A tryptophan sitting just ahead of two active-site cysteines is the landmark of this target, the thioredoxin of Protaetiibacter sp. SSC-01. The binder is a helical minibinder of 76 residues. Every structure and binding verdict here is computed, and none is measured.

Target sequence: MRGGRVSLRNVGEADFDEVVLASPRPVVVDFWAEWCPPCRAMNPVLEAIAADHADRIDIVKVDVDANPELAVRYNALALPVMLVFEGGEQVRRVLGAKPRHALEADLAAYLA

Starting binder: DSRIERRVEELMEEYRESPEAFYRRMFRMFKERYGGQEDGDESEEAVREMLEMYTEEELKHLLRHFFRVQERLEAR

Predicted structure:
Amino acid sequence: MRGGRVSLRNVGEADFDEVVLASPRPVVVDFWAEWCPPCRAMNPVLEAIAADHADRIDIVKVDVDANPELAVRYNALALPVMLVFEGGEQVRRVLGAKPRHALEADLAAYLA
Amino acid sequence: DSRIERRVEELMEEYRESPEAFYRRMFRMFKERYGGQEDGDESEEAVREMLEMYTEEELKHLLRHFFRVQERLEAR
């Protein structure tokens, strides 16, 4: 439990710029909703990746029902969608649920 | 919003008549919005598998979300 899993931080409109855009590290933002089963399927995958790469990236979650303005700002229409931010800029979009190895391959540039 | 609910119900009627037609339309809608910017291989089959995880009520929520965001983007 200690070292193998981490709960992912929920971020909203009030702290998005500080937590995500101002971060000195790459940040993966997972857009999700309670009514989205594939979003729930990704939770353990994202938690494991966050735990294993805690010294390289951050992974945070945005609930689109609670934060509709962020969903509009980042064009988060289909869910799940994960956005990678680096240096305050969106540098990658990953649509849909995928197994851990596939998601880590998508993120490889930011894990090095 | 009666306009969004009408669009949602129209698509849910298509879903009830032909889930395959519905999944193909959803794939086209997603592809139009995200157009080729991803790491490459968002296949119609992968989108169908993802959508098959949703119940009908959950699909209504997905559609409401989609159209609400789309409408706000268009109003800008």

On the target, that tryptophan is W35, followed by C36, P37 and P38. The site also takes in a helix carrying E69 and V72, a loop from N75 to P80, and a strand from R92 to L95. Each round tests one or more swaps against the baseline, the best design so far.

Does D39A/R76Q favour or disfavour binding to the target? It is predicted to do neither, so the baseline stands. The binder's loop residue D39 rests against target R92, whereas alanine finds no lasting partner. At the binder's tail, glutamine only grazes target V72, which arginine touches more fully. Binder L73 picks up target N75, perhaps offsetting these losses.

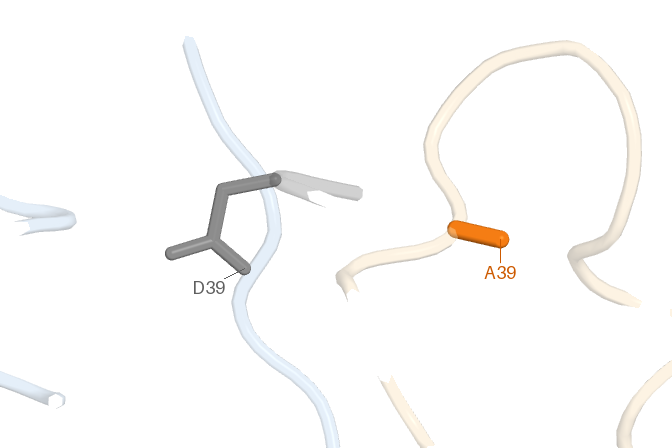
D39A, with the old binder laid onto the new pose and no target residue near enough to draw; close-ups show old side chains in gray, new ones in orange and target residues in blue. Each close-up shows one of several predicted models, with close polar atoms joined by dashes; only those that persist from model to model count as bonds in the text.

What would you expect from E42A/E58D? Expect stronger binding, probably, and both swaps enter the baseline. In the binder's loop, alanine at 42 keeps only a light touch on target L95, while in helix 4 the shorter acid at 58 trades target P37 for W35. Taking a charge away from a leucine may help, as may the new tryptophan contact, but this round cannot separate them.

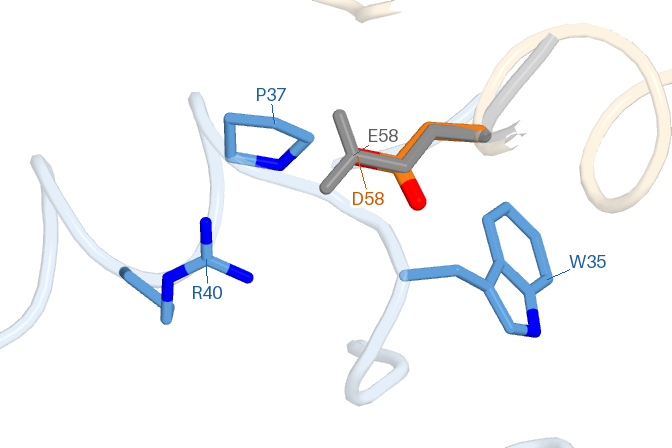
E58D beside target W35, P37 and R40.

If I introduce H65R, does binding go down? Yes, it drops sharply in the prediction. The binder's H65, in helix 4, lies against target W35, V64 and L77 and hydrogen-bonds to the backbone of A76. Arginine keeps W35 and V64 but loses L77 and the hydrogen bond. A compact ring seems to suit this largely nonpolar spot better than a long, charged chain.

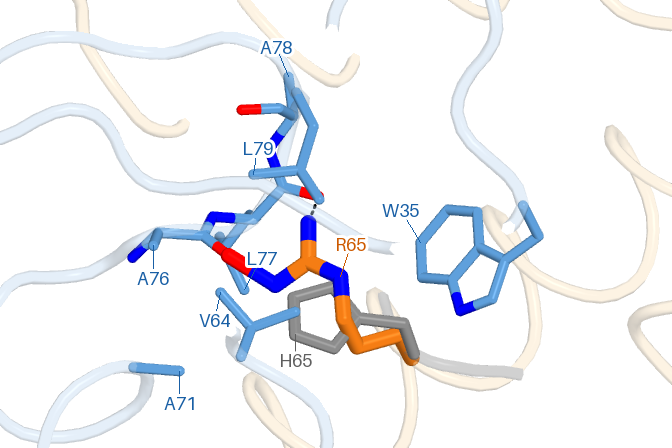
H65R among target W35, V64, A76 and L77.

Does E38N do anything to binding at all? Not really; it is modelled as neutral and is not kept. The binder's loop residue E38 forms a salt bridge with target R93. Asparagine still lies against that arginine without pairing charges, which suggests that the bridge adds little on its own.

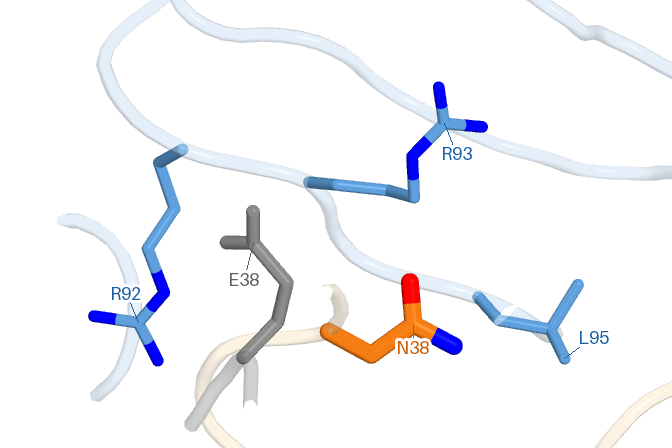
E38N near target R92, R93 and L95.

Can you tell whether G40I compromises binding? Yes, predicted binding is compromised. The binder's loop residue G40 skims target R92, V94, L95 and K98. Isoleucine settles against L95, but binder Y34 loses its own contact with that leucine. The branched side chain may crowd its neighbour or restrict a loop that needs glycine's flexibility.

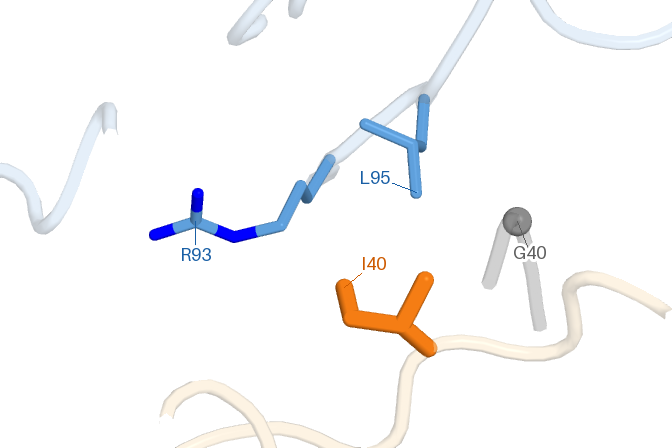
G40I near target R93 and L95, with the old binder laid onto the new pose.

Is Y54V favourable or unfavourable for binding? The prediction is unfavourable. The binder's Y54, in the loop before helix 4, covers target W35 through P38 and hydrogen-bonds to the backbone of L79. Valine reaches only P38. The binder shifts position, and its Y34 loses hydrogen bonds to target N75 and L77, so the large ring probably helps seat the whole interface.

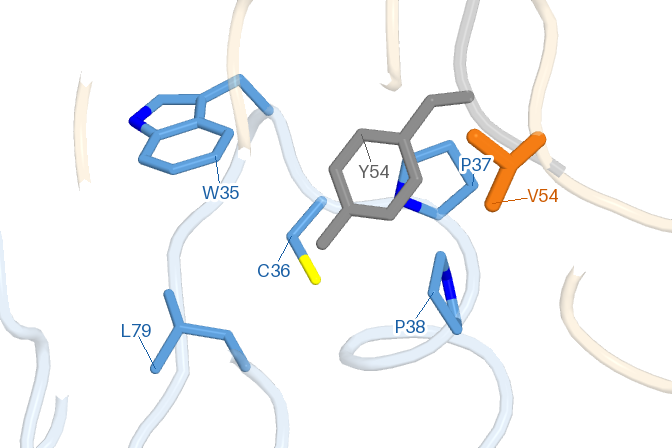
Y54V facing target W35, C36, P37, P38 and L79.

What should happen if L62I/R72K is applied to the binder? Expect much weaker binding, most likely. Both swaps lie in helix 4. Isoleucine at 62 still meets target W35, and lysine at 72 still meets target V72, but the arginine's salt bridge to target E69 disappears. That is the visible loss, although isoleucine's poorer fit in helices could also contribute.

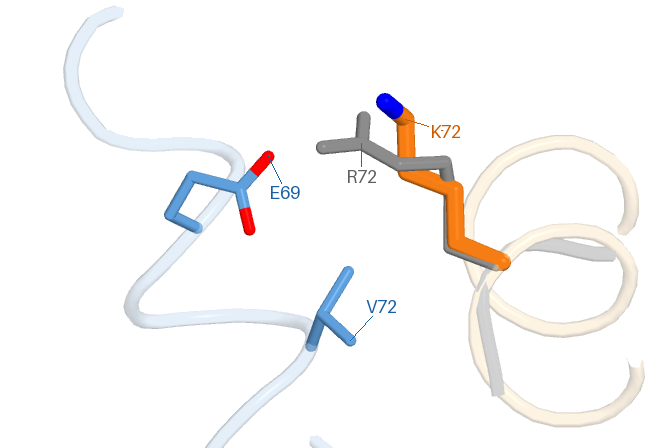
R72K beside target E69 and V72.

Does binding fall if I introduce H61K? No, it is predicted to rise, and the swap joins E42A/E58D in the baseline. Histidine and lysine at this helix 4 position both lie against target W35, and binder L73 gains target N75. Lysine can lay its carbon chain and positive charge over an aromatic ring, a plausible reason that the contacts alone do not establish.

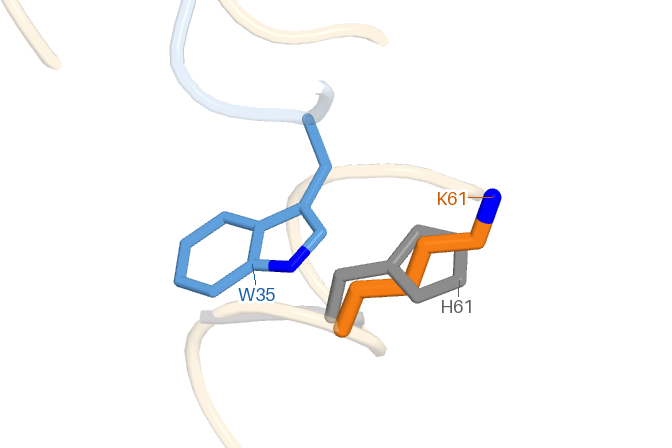
H61K beside target W35.

Does M53E have any effect on binding? Yes, it greatly weakens the predicted binding. The binder's M53, in helix 3, covers target P37 and P38, which glutamate hardly reaches. Nearby, binder M50 loses target G96 and A97. Proline rings offer a carboxylate no partner, so a nonpolar side chain seems the better match.

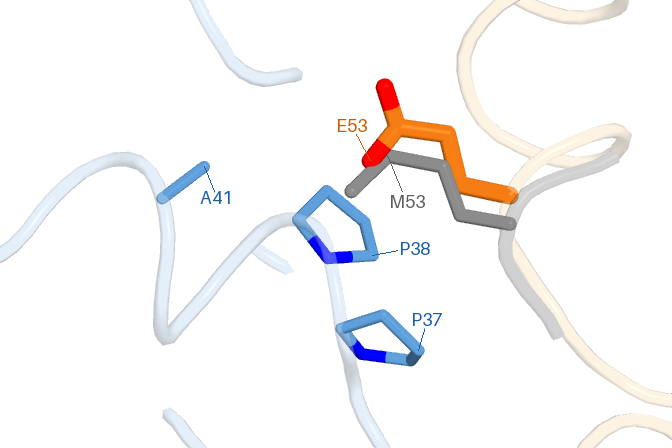
M53E near target P37, P38 and A41.

Does Y34E/L62F compromise binding? It does, according to the prediction. The binder's Y34, in helix 2, hydrogen-bonds to the backbone of target N75, L77 and A78. Glutamate gives up those bonds and forms a salt bridge with target R93, while binder E38 and D41 lose theirs. Phenylalanine at 62 keeps target W35 and adds A78. The tyrosine's lost bonds are the likelier cause, though neither swap is tested alone.

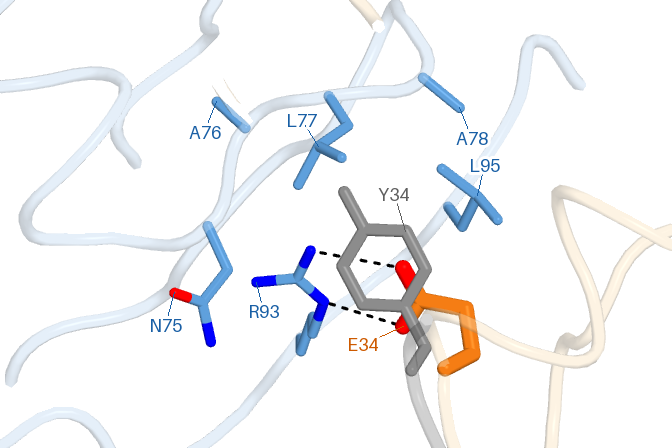
Y34E facing target N75, L77, A78, R93 and L95.

Would M53E/L73V help or hinder binding? It is predicted to hinder it. Glutamate again pulls away from target P37 and P38, and valine at 73, near the end of the binder's helix 4, keeps target V72 but loses N75. The drop is smaller than with M53E alone, so there is no sign that valine adds harm. The contacts do not clearly explain the difference.

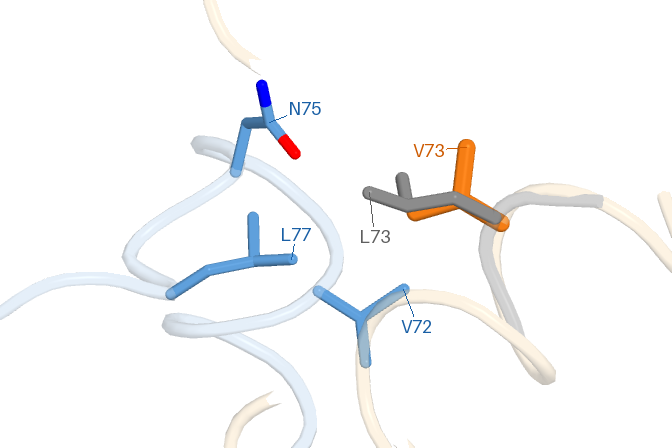
L73V near target V72, N75 and L77.

What would you expect of D58I/V69L? Binding is predicted to be far weaker. In the binder's helix 4, isoleucine at 58 keeps target W35 and adds P37, while leucine at 69 touches target A71, V72 and L77 just as valine does. Farther off, binder Y34, E38 and D39 lose contacts with the target's strand. Extra bulk may disturb the seating, but the local contacts do not single out either swap.

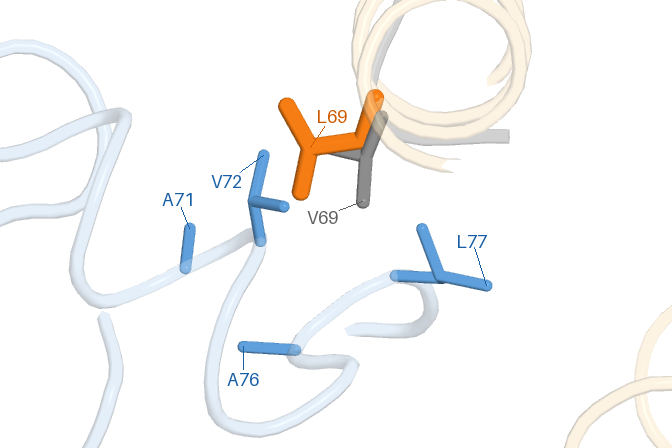
V69L among target A71, V72, A76 and L77.

If I make the swap E13A, does binding go down? No, it holds steady in the model, and the baseline stays. Position 13 lies in the binder's helix 1, where neither side chain makes lasting contact with the target. Alanine suits helices, so little change is unsurprising.

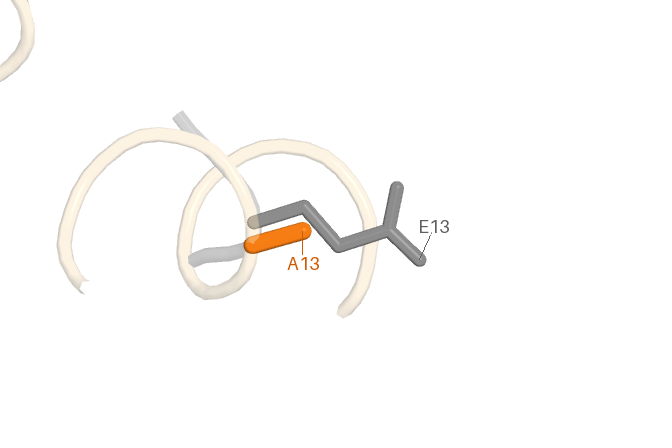
E13A, with no target residue near enough to draw.

Does D41E affect binding at all? Yes, it is predicted to weaken it. The binder's loop residue D41 forms a salt bridge with target R93 and rests against L95. Glutamate has the same charge and one more carbon, yet holds neither contact. Binder E38 and D39 also lose bonds to the target's strand, suggesting that the loop's shape depends on the shorter acid.

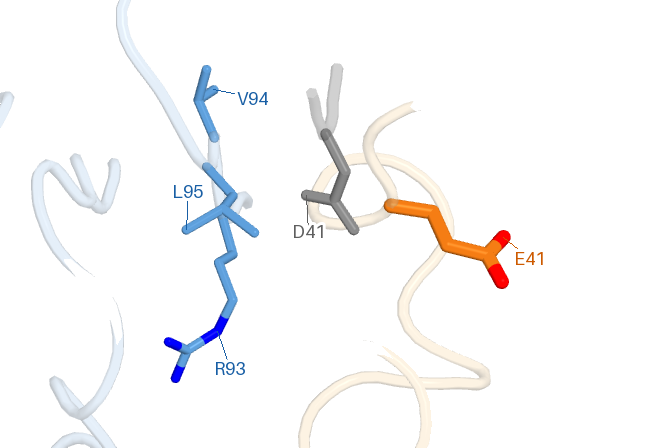
D41E near target R93, V94 and L95.

Is binding compromised by R33N/M53L? Yes, the prediction is weaker. Asparagine at 33, in the binder's helix 2, keeps the arginine's contact with target L77. Leucine at 53 holds target P38 but loses P37. Methionine's longer reach may matter as well as its nonpolar character, although R33N could share the blame.

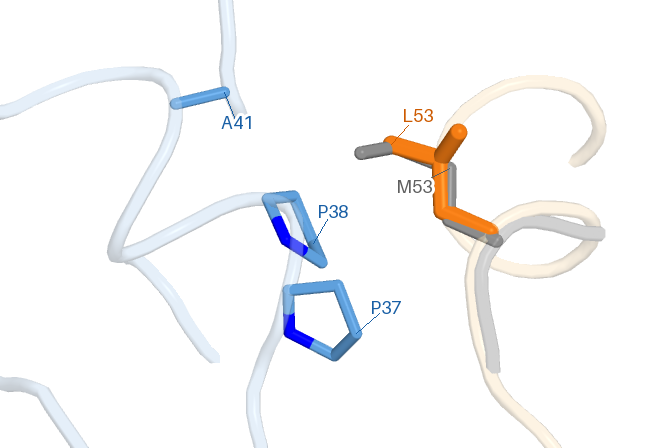
M53L near target P37, P38 and A41.

Does Y54F favour binding or disfavour it? Neither, by the prediction, and tyrosine stays. Phenylalanine covers target W35 through P38 just as tyrosine does, and the hydrogen bond to target L79 is already absent from this baseline. Set beside Y54V, this suggests that the ring does the work and the hydroxyl is dispensable.

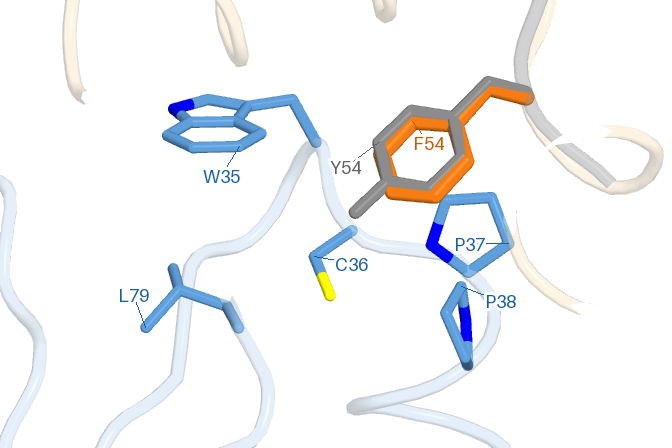
Y54F facing target W35, C36, P37, P38 and L79.

What is likely to follow from F30W/M50S? Expect weaker binding, probably. Tryptophan at 30, in the binder's helix 2, meets target A78 as phenylalanine does. Serine at 50, in helix 3, keeps target P38 but loses G96 and A97, and binder D39 and G40 lose backbone hydrogen bonds to the target. Lost nonpolar coverage is a plausible cause, but so is the bulkier ring.

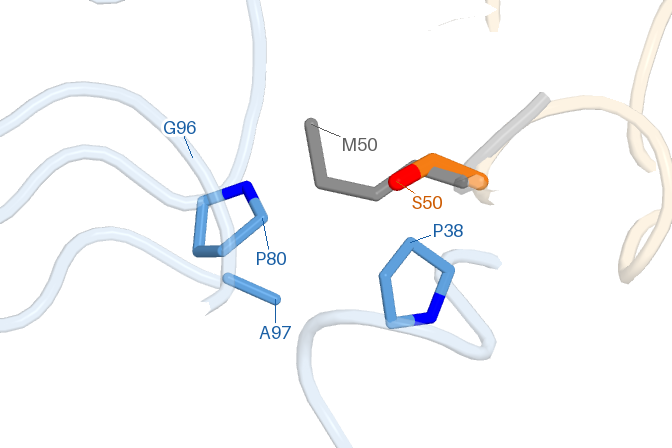
M50S near target P38, P80, G96 and A97.

Would binding drop if I introduced H65Q/R72K? Yes, and steeply, in the prediction. Glutamine at binder position 65 preserves the hydrogen bond to target A76 but, like arginine, loses L77. Lysine at 72 again fails to pair with target E69. Both rounds containing R72K fare very badly, which casts suspicion on it without isolating it.

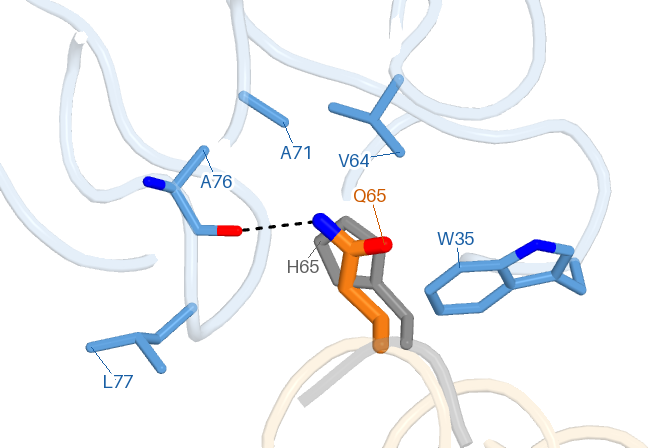
H65Q among target W35, V64, A76 and L77.

Does R76S make any difference to binding? Yes, predicted binding weakens. The binder's last residue only brushes target V72 and R73, and serine makes no lasting contact. Binder E38 and D39 also lose their hold on the target's strand. Since glutamine is tolerated here alongside D39A, length may count for more than charge, but such faint contacts explain little.

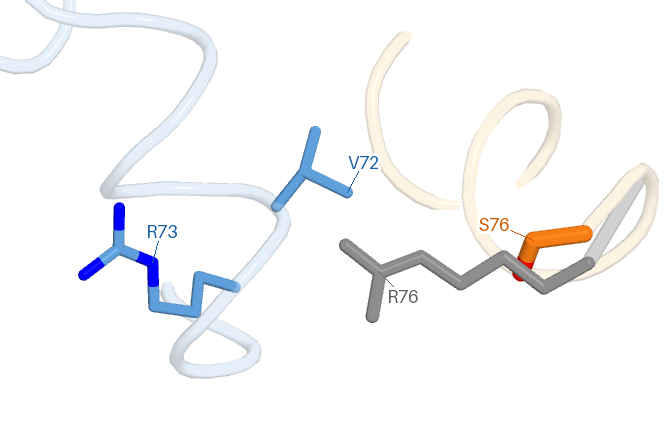
R76S near target V72 and R73.

The best design overall carries E42A/E58D/H61K. It is predicted to bind far better than the starting binder, with a confidently modelled interface in which A42 makes a backbone-to-backbone hydrogen bond with target L95.

Final binder: DSRIERRVEELMEEYRESPEAFYRRMFRMFKERYGGQEDGDASEEAVREMLEMYTEEDLKKLLRHFFRVQERLEAR

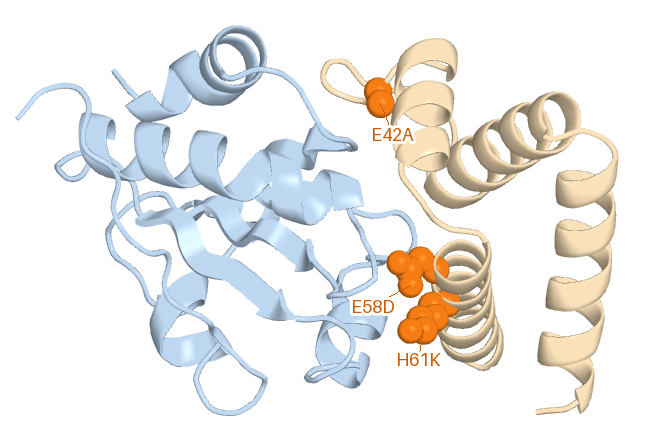
The whole final complex, with the target in pale blue, the binder in pale orange and side chains that differ from the start as orange spheres.

What does this target want from a binder? Around its W35 and the neighbouring prolines, the predictions favour an aromatic ring at binder position 54, methionine at 53 and lysine at 61, with D58 and L62 completing the cover. Along the target's N75 to A78 loop, they favour histidine at binder position 65 and, less certainly, tyrosine at 34, both of which bond to the target's backbone. Beside the target's R92 to L95 strand, they favour small binder residues: glycine at 40, aspartate at 41 and alanine at 42, the last supported only together with D58. Paired swaps also argue tentatively for keeping the binder's M50, its V69, and its R72 opposite target E69.

The predictions disfavour an acid at binder position 53, a small side chain at 54, arginine at 65, added bulk at 40 or 41, and serine at 76. Even a swap that keeps the same charge deserves caution here, because length and shape appear to matter as much as chemical class.